User: The target is an ASCH domain-containing protein from the Terrabacteria group: MYGLFMIEPYGSLILDGFKSYDARSYSTNIRGKIAIIDSKTHLIKGYVTLTDVKEISFKEYVVWHNDAYKDFEIVNNQPSKKYYAWILEKPIKENKKIKVQRLSRNPWINLEGLNGNFEKK

The starting binder is an antibody Fv: VH: QVQLVQSGAEMKKPGSSVKVSCKASGGTYNNFVIDWVRQAPGQGLEWMGGINILYGSTKYAEKFQGRLTITADRATNTAYMELSSLRFEDTAIYYCARLGDRSVGGVPFAYWGQGTLVTVSS VL: DIVMTQSPLSLPVTPGEPASISCRSNQSLIRPGGIPRFNWYLQRPGQSPQVLIYFIKYRFPGVPDRFSGSGSGTDFTLKISRVEAEDVGVYYCMQSLQGPYTFGPGTKVDIK

Modelled complex:
């Protein structure tokens, strides 16, 4: 099982069911159950199922992330040519304090072998 | 920590202009958005417009289009609003407010200046 | 423009008792996969507004846990589990989904 590091409040928004996908400037082939990990505390907040990745427009990306009207002025200088919506379903909160050591700036971490219980979940 | 310090109270005549400053200090991971919100005596809050200090891009409420100009000085981290052709109904406390830096997009109006009273009278 | 309404406009309270404030928008503030762009602010007498709750339910740092937010796409509630004297002031809801950003008319909370 892979874990994805996320900045608050976005992890909480996903796990509370308000946010059904996450917009990124890159795609992934990872699918299935993933852990959502707080980027600041490195605690596992919960789990979601990554079901699909769909290409989206820069306009859709901007509307999602922030004050879209204040970011419109940078649309003509967009930092990436492609944007993606990662479709997230079936949020489950983690009540245990499970801390993960982050060894790189990669947003993904492989949790297999860290704890046998993660692999079976 | 994040502080927003505004310029002092102004007494103005109808038809004149007022320029209010808002100096931001503190904070990291900055979203560089400053908004202006006013409150007429005994009334609620009204958004006027905002600026991204880093890019200089602005937005204005349609009601103020043509009378309101929002600018910034990146070197001093200061935003300005200038309201022209002042009317009696422009008498209000004018607040600047800053977007929080907790996430992409931030927390709207997370930090507020102390307010600047602008009184328009003959 | 997105219109925000609040109920009640005036709320007399007794310290130690719960309080509840409602806010409604004339269009949804939650878009599929998007951030809910609904927030609560408190303006105490003689003070600038301060943020209490952002994105429907998340308390800003330093806000006591007696404040809680909930809501749907158009109907939102701020609750104070046990009112304290320092909670007196005007509570505004606000949408940050699209410009012009709009506030509700405010709910004035006073001690009975």
């Amino acid at each position: 099982m892979y874990g994805l590091f996320m900045i608050e409040p976005y992890g909480s928004l996903i796990l509370d069911g308000f946010k059904s996908y996450d917009a990124r400037s890159y795609s992934t082939n990872i699918r299935g159950k993933i852990a959502i990990i707080d980027s600041k505390t490195h605690l596992i907040k919960g789990y979601v199922t990554l079901t699909d990745v769909k290409e989206i427009s820069f306009k859709e990306y901007v509307v999602w992330h922030n004050d879209a009207y204040k970011d419109f002025e940078i649309v003509n200088n967009q930092p990436s040519k492609k944007y993606y919506a990662w479709i997230l379903e079936k949020p489950i909160k983690e009540n245990k304090k499970i801390k993960v050591q982050r060894l790189s700036r990669n947003p993904w971490i492989n949790l297999e072998g860290l704890n046998g219980n993660f692999e079976k979940k | 920590q994040v502080q927003l310090v505004q310029s002092g109270a102004e007494m103005k005549k109808p038809g004149s202009s007022v320029k209010v400053s808002c100096k931001a200090s503190g904070g990291t991971y900055n979203n560089f958005v400053i908004d202006w919100v006013r409150q007429a005596p005994g009334q609620g809050l009204e958004w006027m417009g905002g600026i991204n200090i880093l890019y200089g891009s602005t937005k204005y409420a349609e009601k103020f289009q043509g009378r309101l100009t929002i600018t910034a000085d990146r070197a001093t981290n200061t935003a300005y609003m200038e309201l022209s052709s002042l009317r009696f109904e422009d008498t209000a406390i004018y607040y600047c407010a800053r977007l929080g830096d907790r996430s992409v997009g931030g927390v709207p109006f997370a930090y507020w200046g102390q307010g600047t009273l602008v009184t328009v009278s003959s | 423009d997105i219109v925000m309404t609040q109920s009640p406009l005036s709320l007399p309270v007794t310290p130690g008792e719960p309080a509840s404030i409602s806010c409604r928008s004339n269009q949804s503030l939650i878009r599929p996969g998007g951030i809910p762009r609904f927030n609560w602010y408190l303006q105490r007498p003689g003070q600038s507004p301060q943020v209490l709750i952002y994105f429907i339910k998340y308390r800003f740092p330093g806000v006591p846990d007696r404040f809680s937010g909930s809501g749907s796409g158009t109907d939102f509630t701020l609750k104070i589990s046990r009112v304290e004297a320092e909670d007196v002031g005007v509570y505004y809801c606000m949408q940050s989904l699209q410009g012009p950003y709009t506030f509700g008319p405010g709910t004035k909370v006073d001690i009975k």

Where do they meet?

Reply: The light chain covers target P9, Y10, S12, L13, D16 and F18 and reaches N66 and Y69, while the heavy chain meets Y69 and I74. H: and L: mark heavy and light residues, target residues have no prefix, and numbering is sequential along each chain. All structures and binding outcomes here are computed, not measured.

User: Does H:R102E, in CDR-H3, compromise recognition of the target?

Reply: Yes, predicted recognition suffers. The arginine only grazes I7, and the variant has no reliable pose, so contacts cannot explain the cost of reversing this charge.

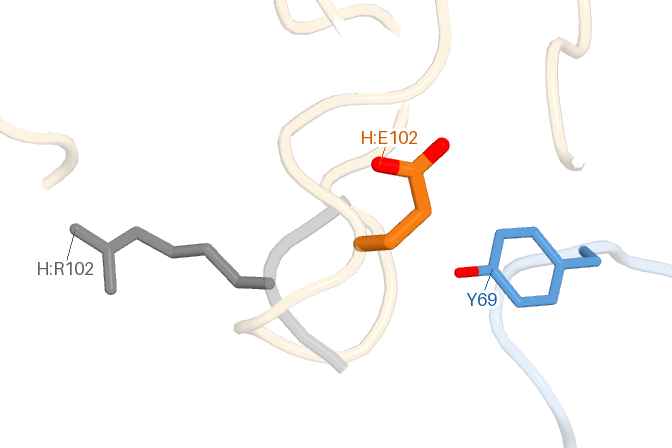
H:R102E near Y69, with the old side chain gray, the new one orange and target residues blue. Each close-up shows one of several predicted models, with close polar atoms joined by dashes; the text follows the consensus of the predictions, so the two can differ.

User: In the model, does nearby H:V104I tighten or loosen the complex?

Reply: Neither; the modelled complex is about as tight. Valine makes no lasting contact, and the larger isoleucine merely brushes E8 and P9.

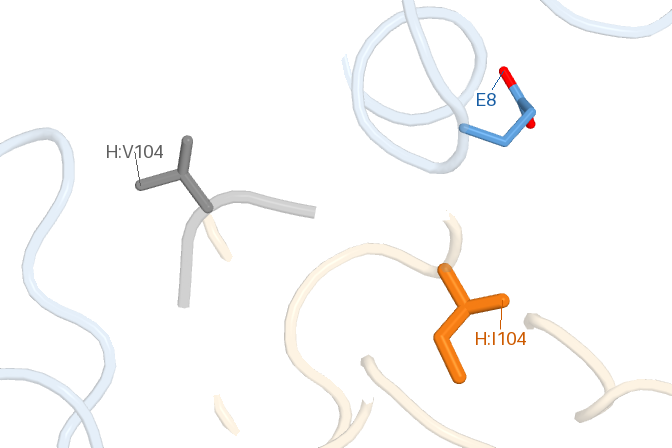
H:V104I near target E8, with the old binder laid onto the new pose.

User: Is it true that L:Y58M, in CDR-L2, would leave binding unaffected?

Reply: No, predicted binding drops. Tyrosine rests against S12 and L13 and hydrogen-bonds to D16. Methionine lacks both ring and hydroxyl, a plausible cause, though the variant's pose is uncertain.

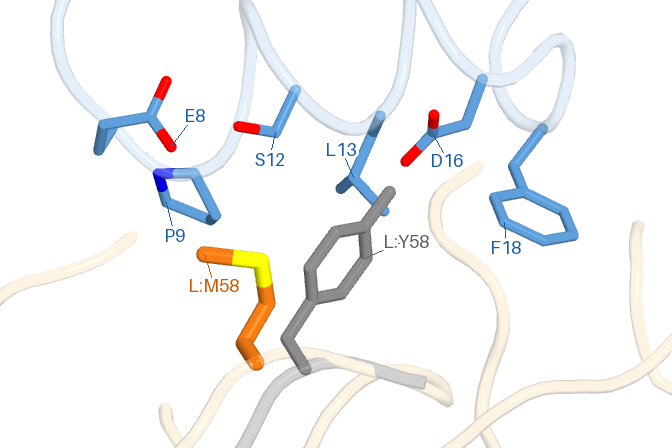
L:Y58M beside target S12, L13 and D16.

User: Does the CDR-L1 variant L:R37S hold on more tightly?

Reply: Seemingly not; its predicted grip stays similar. Serine gives up arginine's packing and hydrogen bond at N66, suggesting that these contacts are dispensable.

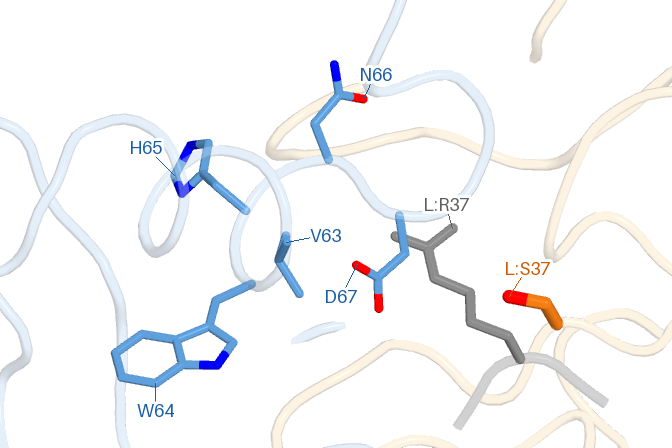
L:R37S near target H65, N66 and D67.

User: Does L:G33Y, in the same loop, compromise recognition?

Reply: No, predicted recognition is essentially unaffected. Glycine skims the surface, whereas tyrosine lies against Y21 and W64 and hydrogen-bonds to Y21 through its own backbone. The added contacts bring no clear benefit.

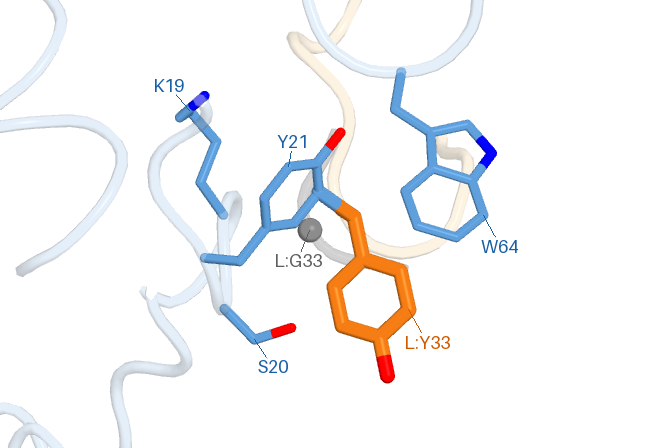
L:G33Y beside target Y21 and W64.

User: Does H:S103A, in CDR-H3, tighten or loosen the modelled complex?

Reply: Neither, to any clear degree. Serine scarcely reaches I7 and E8, and alanine has no stable contact, so the hydroxyl probably contributes little.

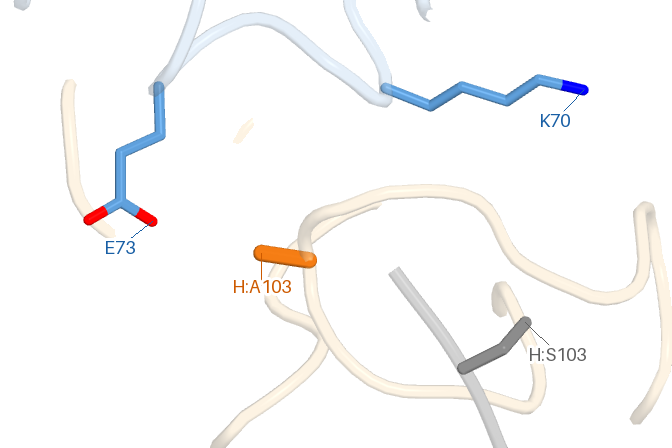
H:S103A with target K70 and E73, the old binder laid onto the new pose.

User: Would H:S57N, in CDR-H2, leave binding unaffected?

Reply: Yes, predicted binding hardly moves. Serine grazes E73, and asparagine, also small and polar, only grazes F72 and E73.

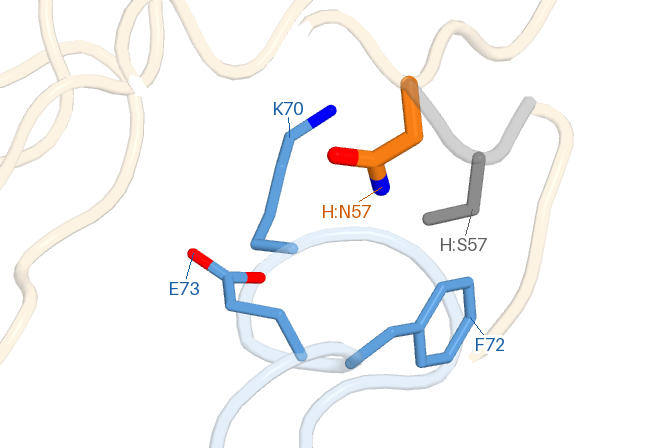
H:S57N near target F72 and E73.

User: Does the CDR-L2 variant L:K57N hold the target more tightly?

Reply: Seemingly not; its predicted grip loosens sharply. Lysine forms a salt bridge with D16, despite lying near the positive K93. Neutral asparagine cannot supply that charge pair, which may explain the loss, although no dependable pose emerges.

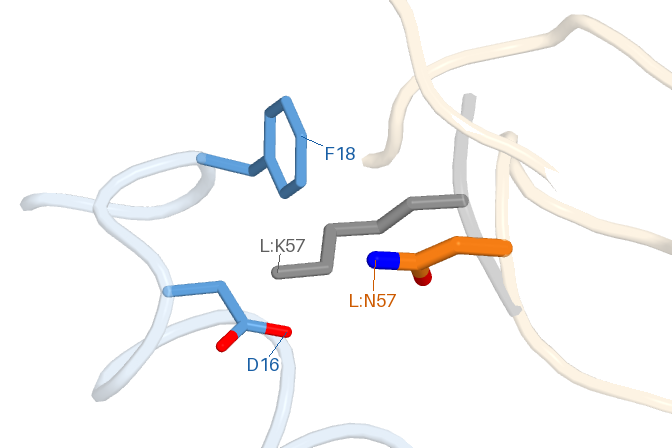
L:K57N beside target D16 and F18.

User: Does H:G106F, in CDR-H3, compromise recognition?

Reply: No, predicted recognition improves. Glycine has no lasting contact, while phenylalanine settles against A68, plausibly burying a small nonpolar patch. This variant replaces the starting Fv as the working design.

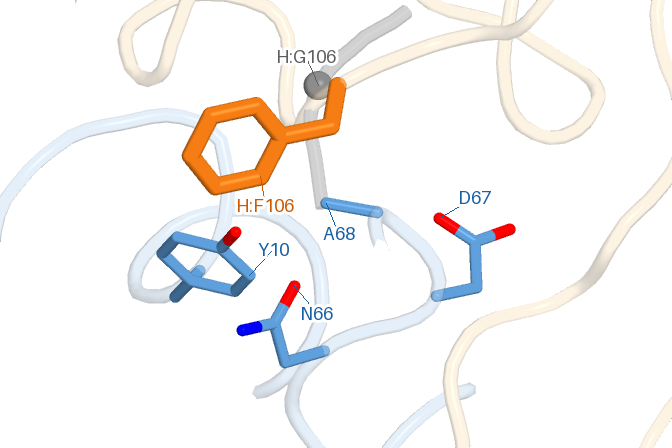
H:G106F near target N66, D67 and A68.

User: Does L:K57Y tighten or loosen that complex?

Reply: It loosens the modelled complex. Tyrosine keeps the contact lysine makes with F18 but forfeits the D16 salt bridge. Both replacements thus point to a need for the positive charge, and lysine stays.

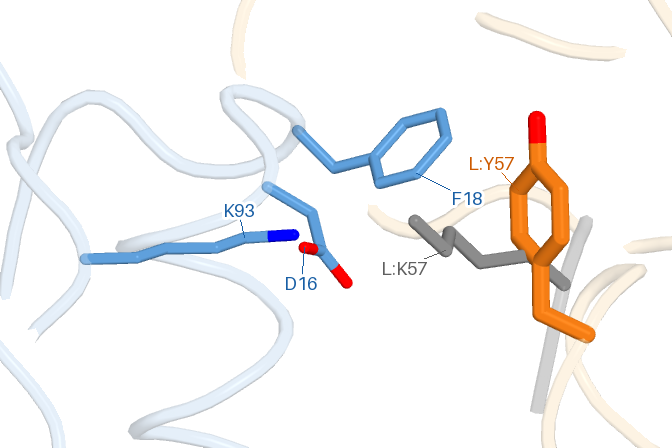
L:K57Y with target D16, F18 and K93.

User: Is it true that H:V33D, in CDR-H1, would leave binding unaffected?

Reply: Yes, predicted binding is much the same. Valine leans on K70, whereas aspartate forms no salt bridge with it and just brushes Y69. Valine is retained.

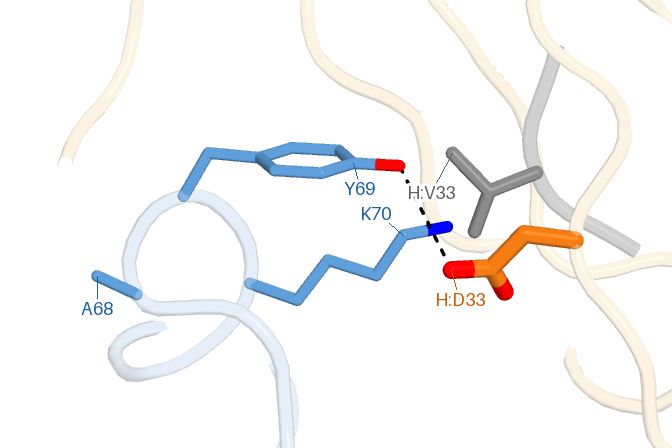
H:V33D near target Y69 and K70.

User: Does the CDR-L2 variant L:Y58D hold on more tightly?

Reply: Seemingly not; its predicted grip is far weaker. Aspartate removes the ring that covers S12 and L13 and may repel D16, tyrosine's hydrogen-bond partner. That could explain a larger loss than with methionine, but there is no trustworthy pose to check.

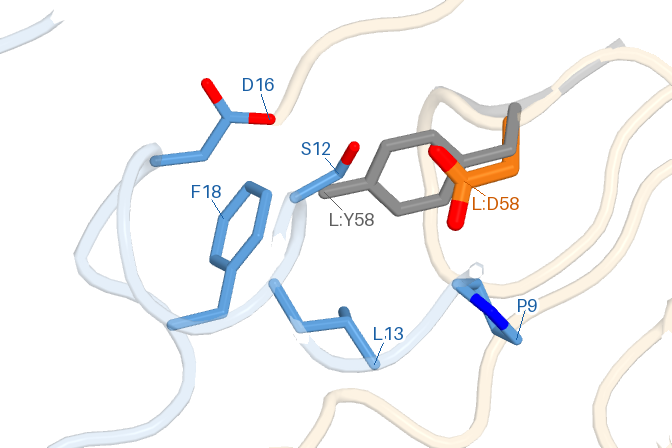
L:Y58D laid onto the earlier design's pose, beside target S12, L13 and D16.

User: Does H:N52L, in CDR-H2, compromise recognition?

Reply: No, recognition is predicted to improve. Asparagine hardly reaches Y69, while leucine nestles against both Y69 and F72, whose rings probably suit a nonpolar partner. Nearby, H:Y55 gains contact with V75, and hydrogen bonds link H:N31 to Y69 and H:S57 to the E73 backbone. The working design becomes H:G106F+H:N52L.

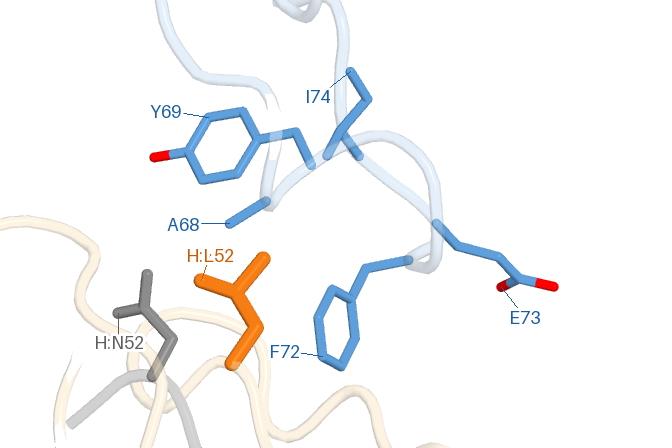
H:N52L beside target Y69 and F72.

User: Does L:I35R, in CDR-L1, tighten or loosen the complex?

Reply: It greatly loosens the modelled complex. Isoleucine sits against L13, K19 and D67; arginine instead meets N66 and hydrogen-bonds to the H65 backbone. H:S57 and H:R102 also lose contacts, suggesting that the long, charged side chain disturbs the wider fit. Isoleucine stays.

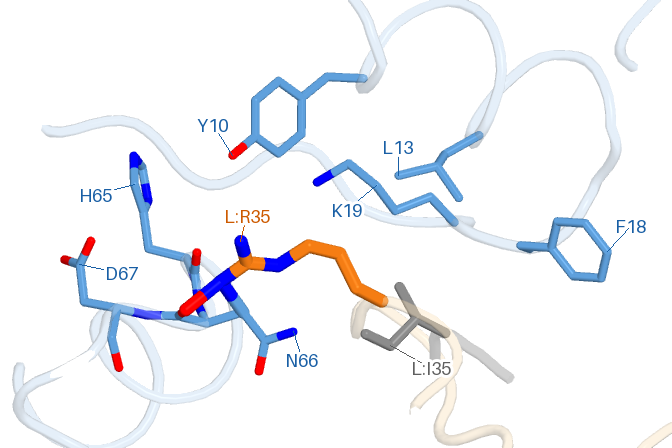
L:I35R among target L13, K19, H65, N66 and D67.

User: Would L:R37Q, in the same loop, leave binding unaffected?

Reply: No, predicted binding rises. In the working design, arginine forms a salt bridge with D67 but sits close to the positive K70. Glutamine touches and hydrogen-bonds to D67, while L:R31 takes over the salt bridge. The gain may come from easing repulsion while keeping contact, which serine failed to keep in the starting background. This mutation is carried forward.

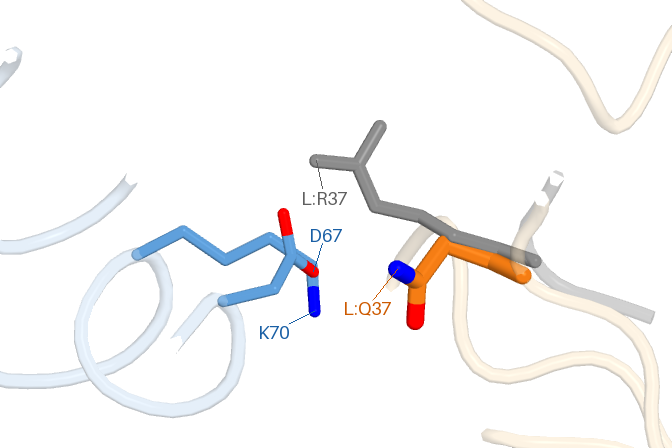
L:R37Q beside target D67 and K70.

User: Does the CDR-L3 variant L:G99T hold on more tightly?

Reply: Seemingly not; its computed grip stays similar. Threonine reaches D71 where glycine has no stable contact, but H:K59 loses its salt bridge to D71, perhaps cancelling the gain. Glycine remains.

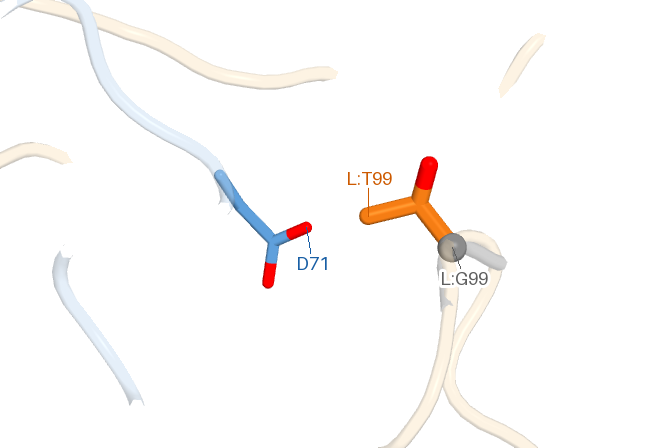
L:G99T near target D71.

User: Which design comes out best overall?

Reply: H:N52L+H:G106F+L:R37Q, which has a confidently modelled interface and is predicted to bind far better than the start.

Its sequence is: VH: QVQLVQSGAEMKKPGSSVKVSCKASGGTYNNFVIDWVRQAPGQGLEWMGGILILYGSTKYAEKFQGRLTITADRATNTAYMELSSLRFEDTAIYYCARLGDRSVGFVPFAYWGQGTLVTVSS VL: DIVMTQSPLSLPVTPGEPASISCRSNQSLIRPGGIPQFNWYLQRPGQSPQVLIYFIKYRFPGVPDRFSGSGSGTDFTLKISRVEAEDVGVYYCMQSLQGPYTFGPGTKVDIK

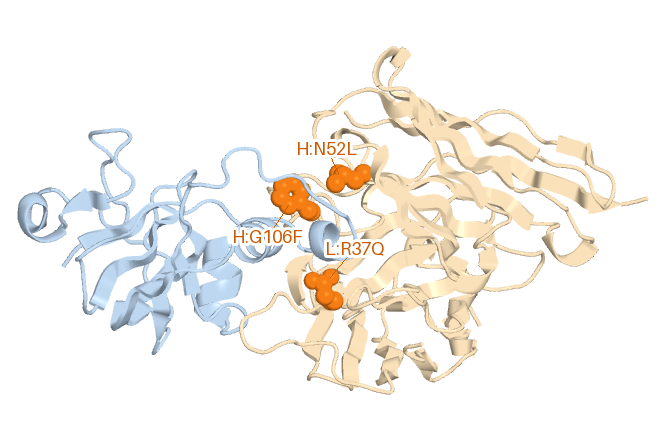
The whole final complex, with the target pale blue, the binder pale orange and the mutated side chains as orange spheres.

User: What does this target want from a binder?

Reply: Around target S12, L13, D16 and F18, the predictions favor a positive L:K57 and the ring and hydroxyl of L:Y58, with nonpolar L:I35 beside K19. Along H65 to F72, they favor hydrophobic side chains: H:L52 against Y69 and F72, and H:F106, which first meets A68 but ends up against H65 and N66. Neutral, polar L:Q37 suits D67, with L:R31 supplying the charge.

They disfavor acidic residues at H:102 or L:58, methionine at L:58, loss of the charge at L:57, and arginine at L:35. Modest swaps at positions that scarcely reach the target change little, and extra contacts alone, as with L:G33Y, do not ensure better predicted binding.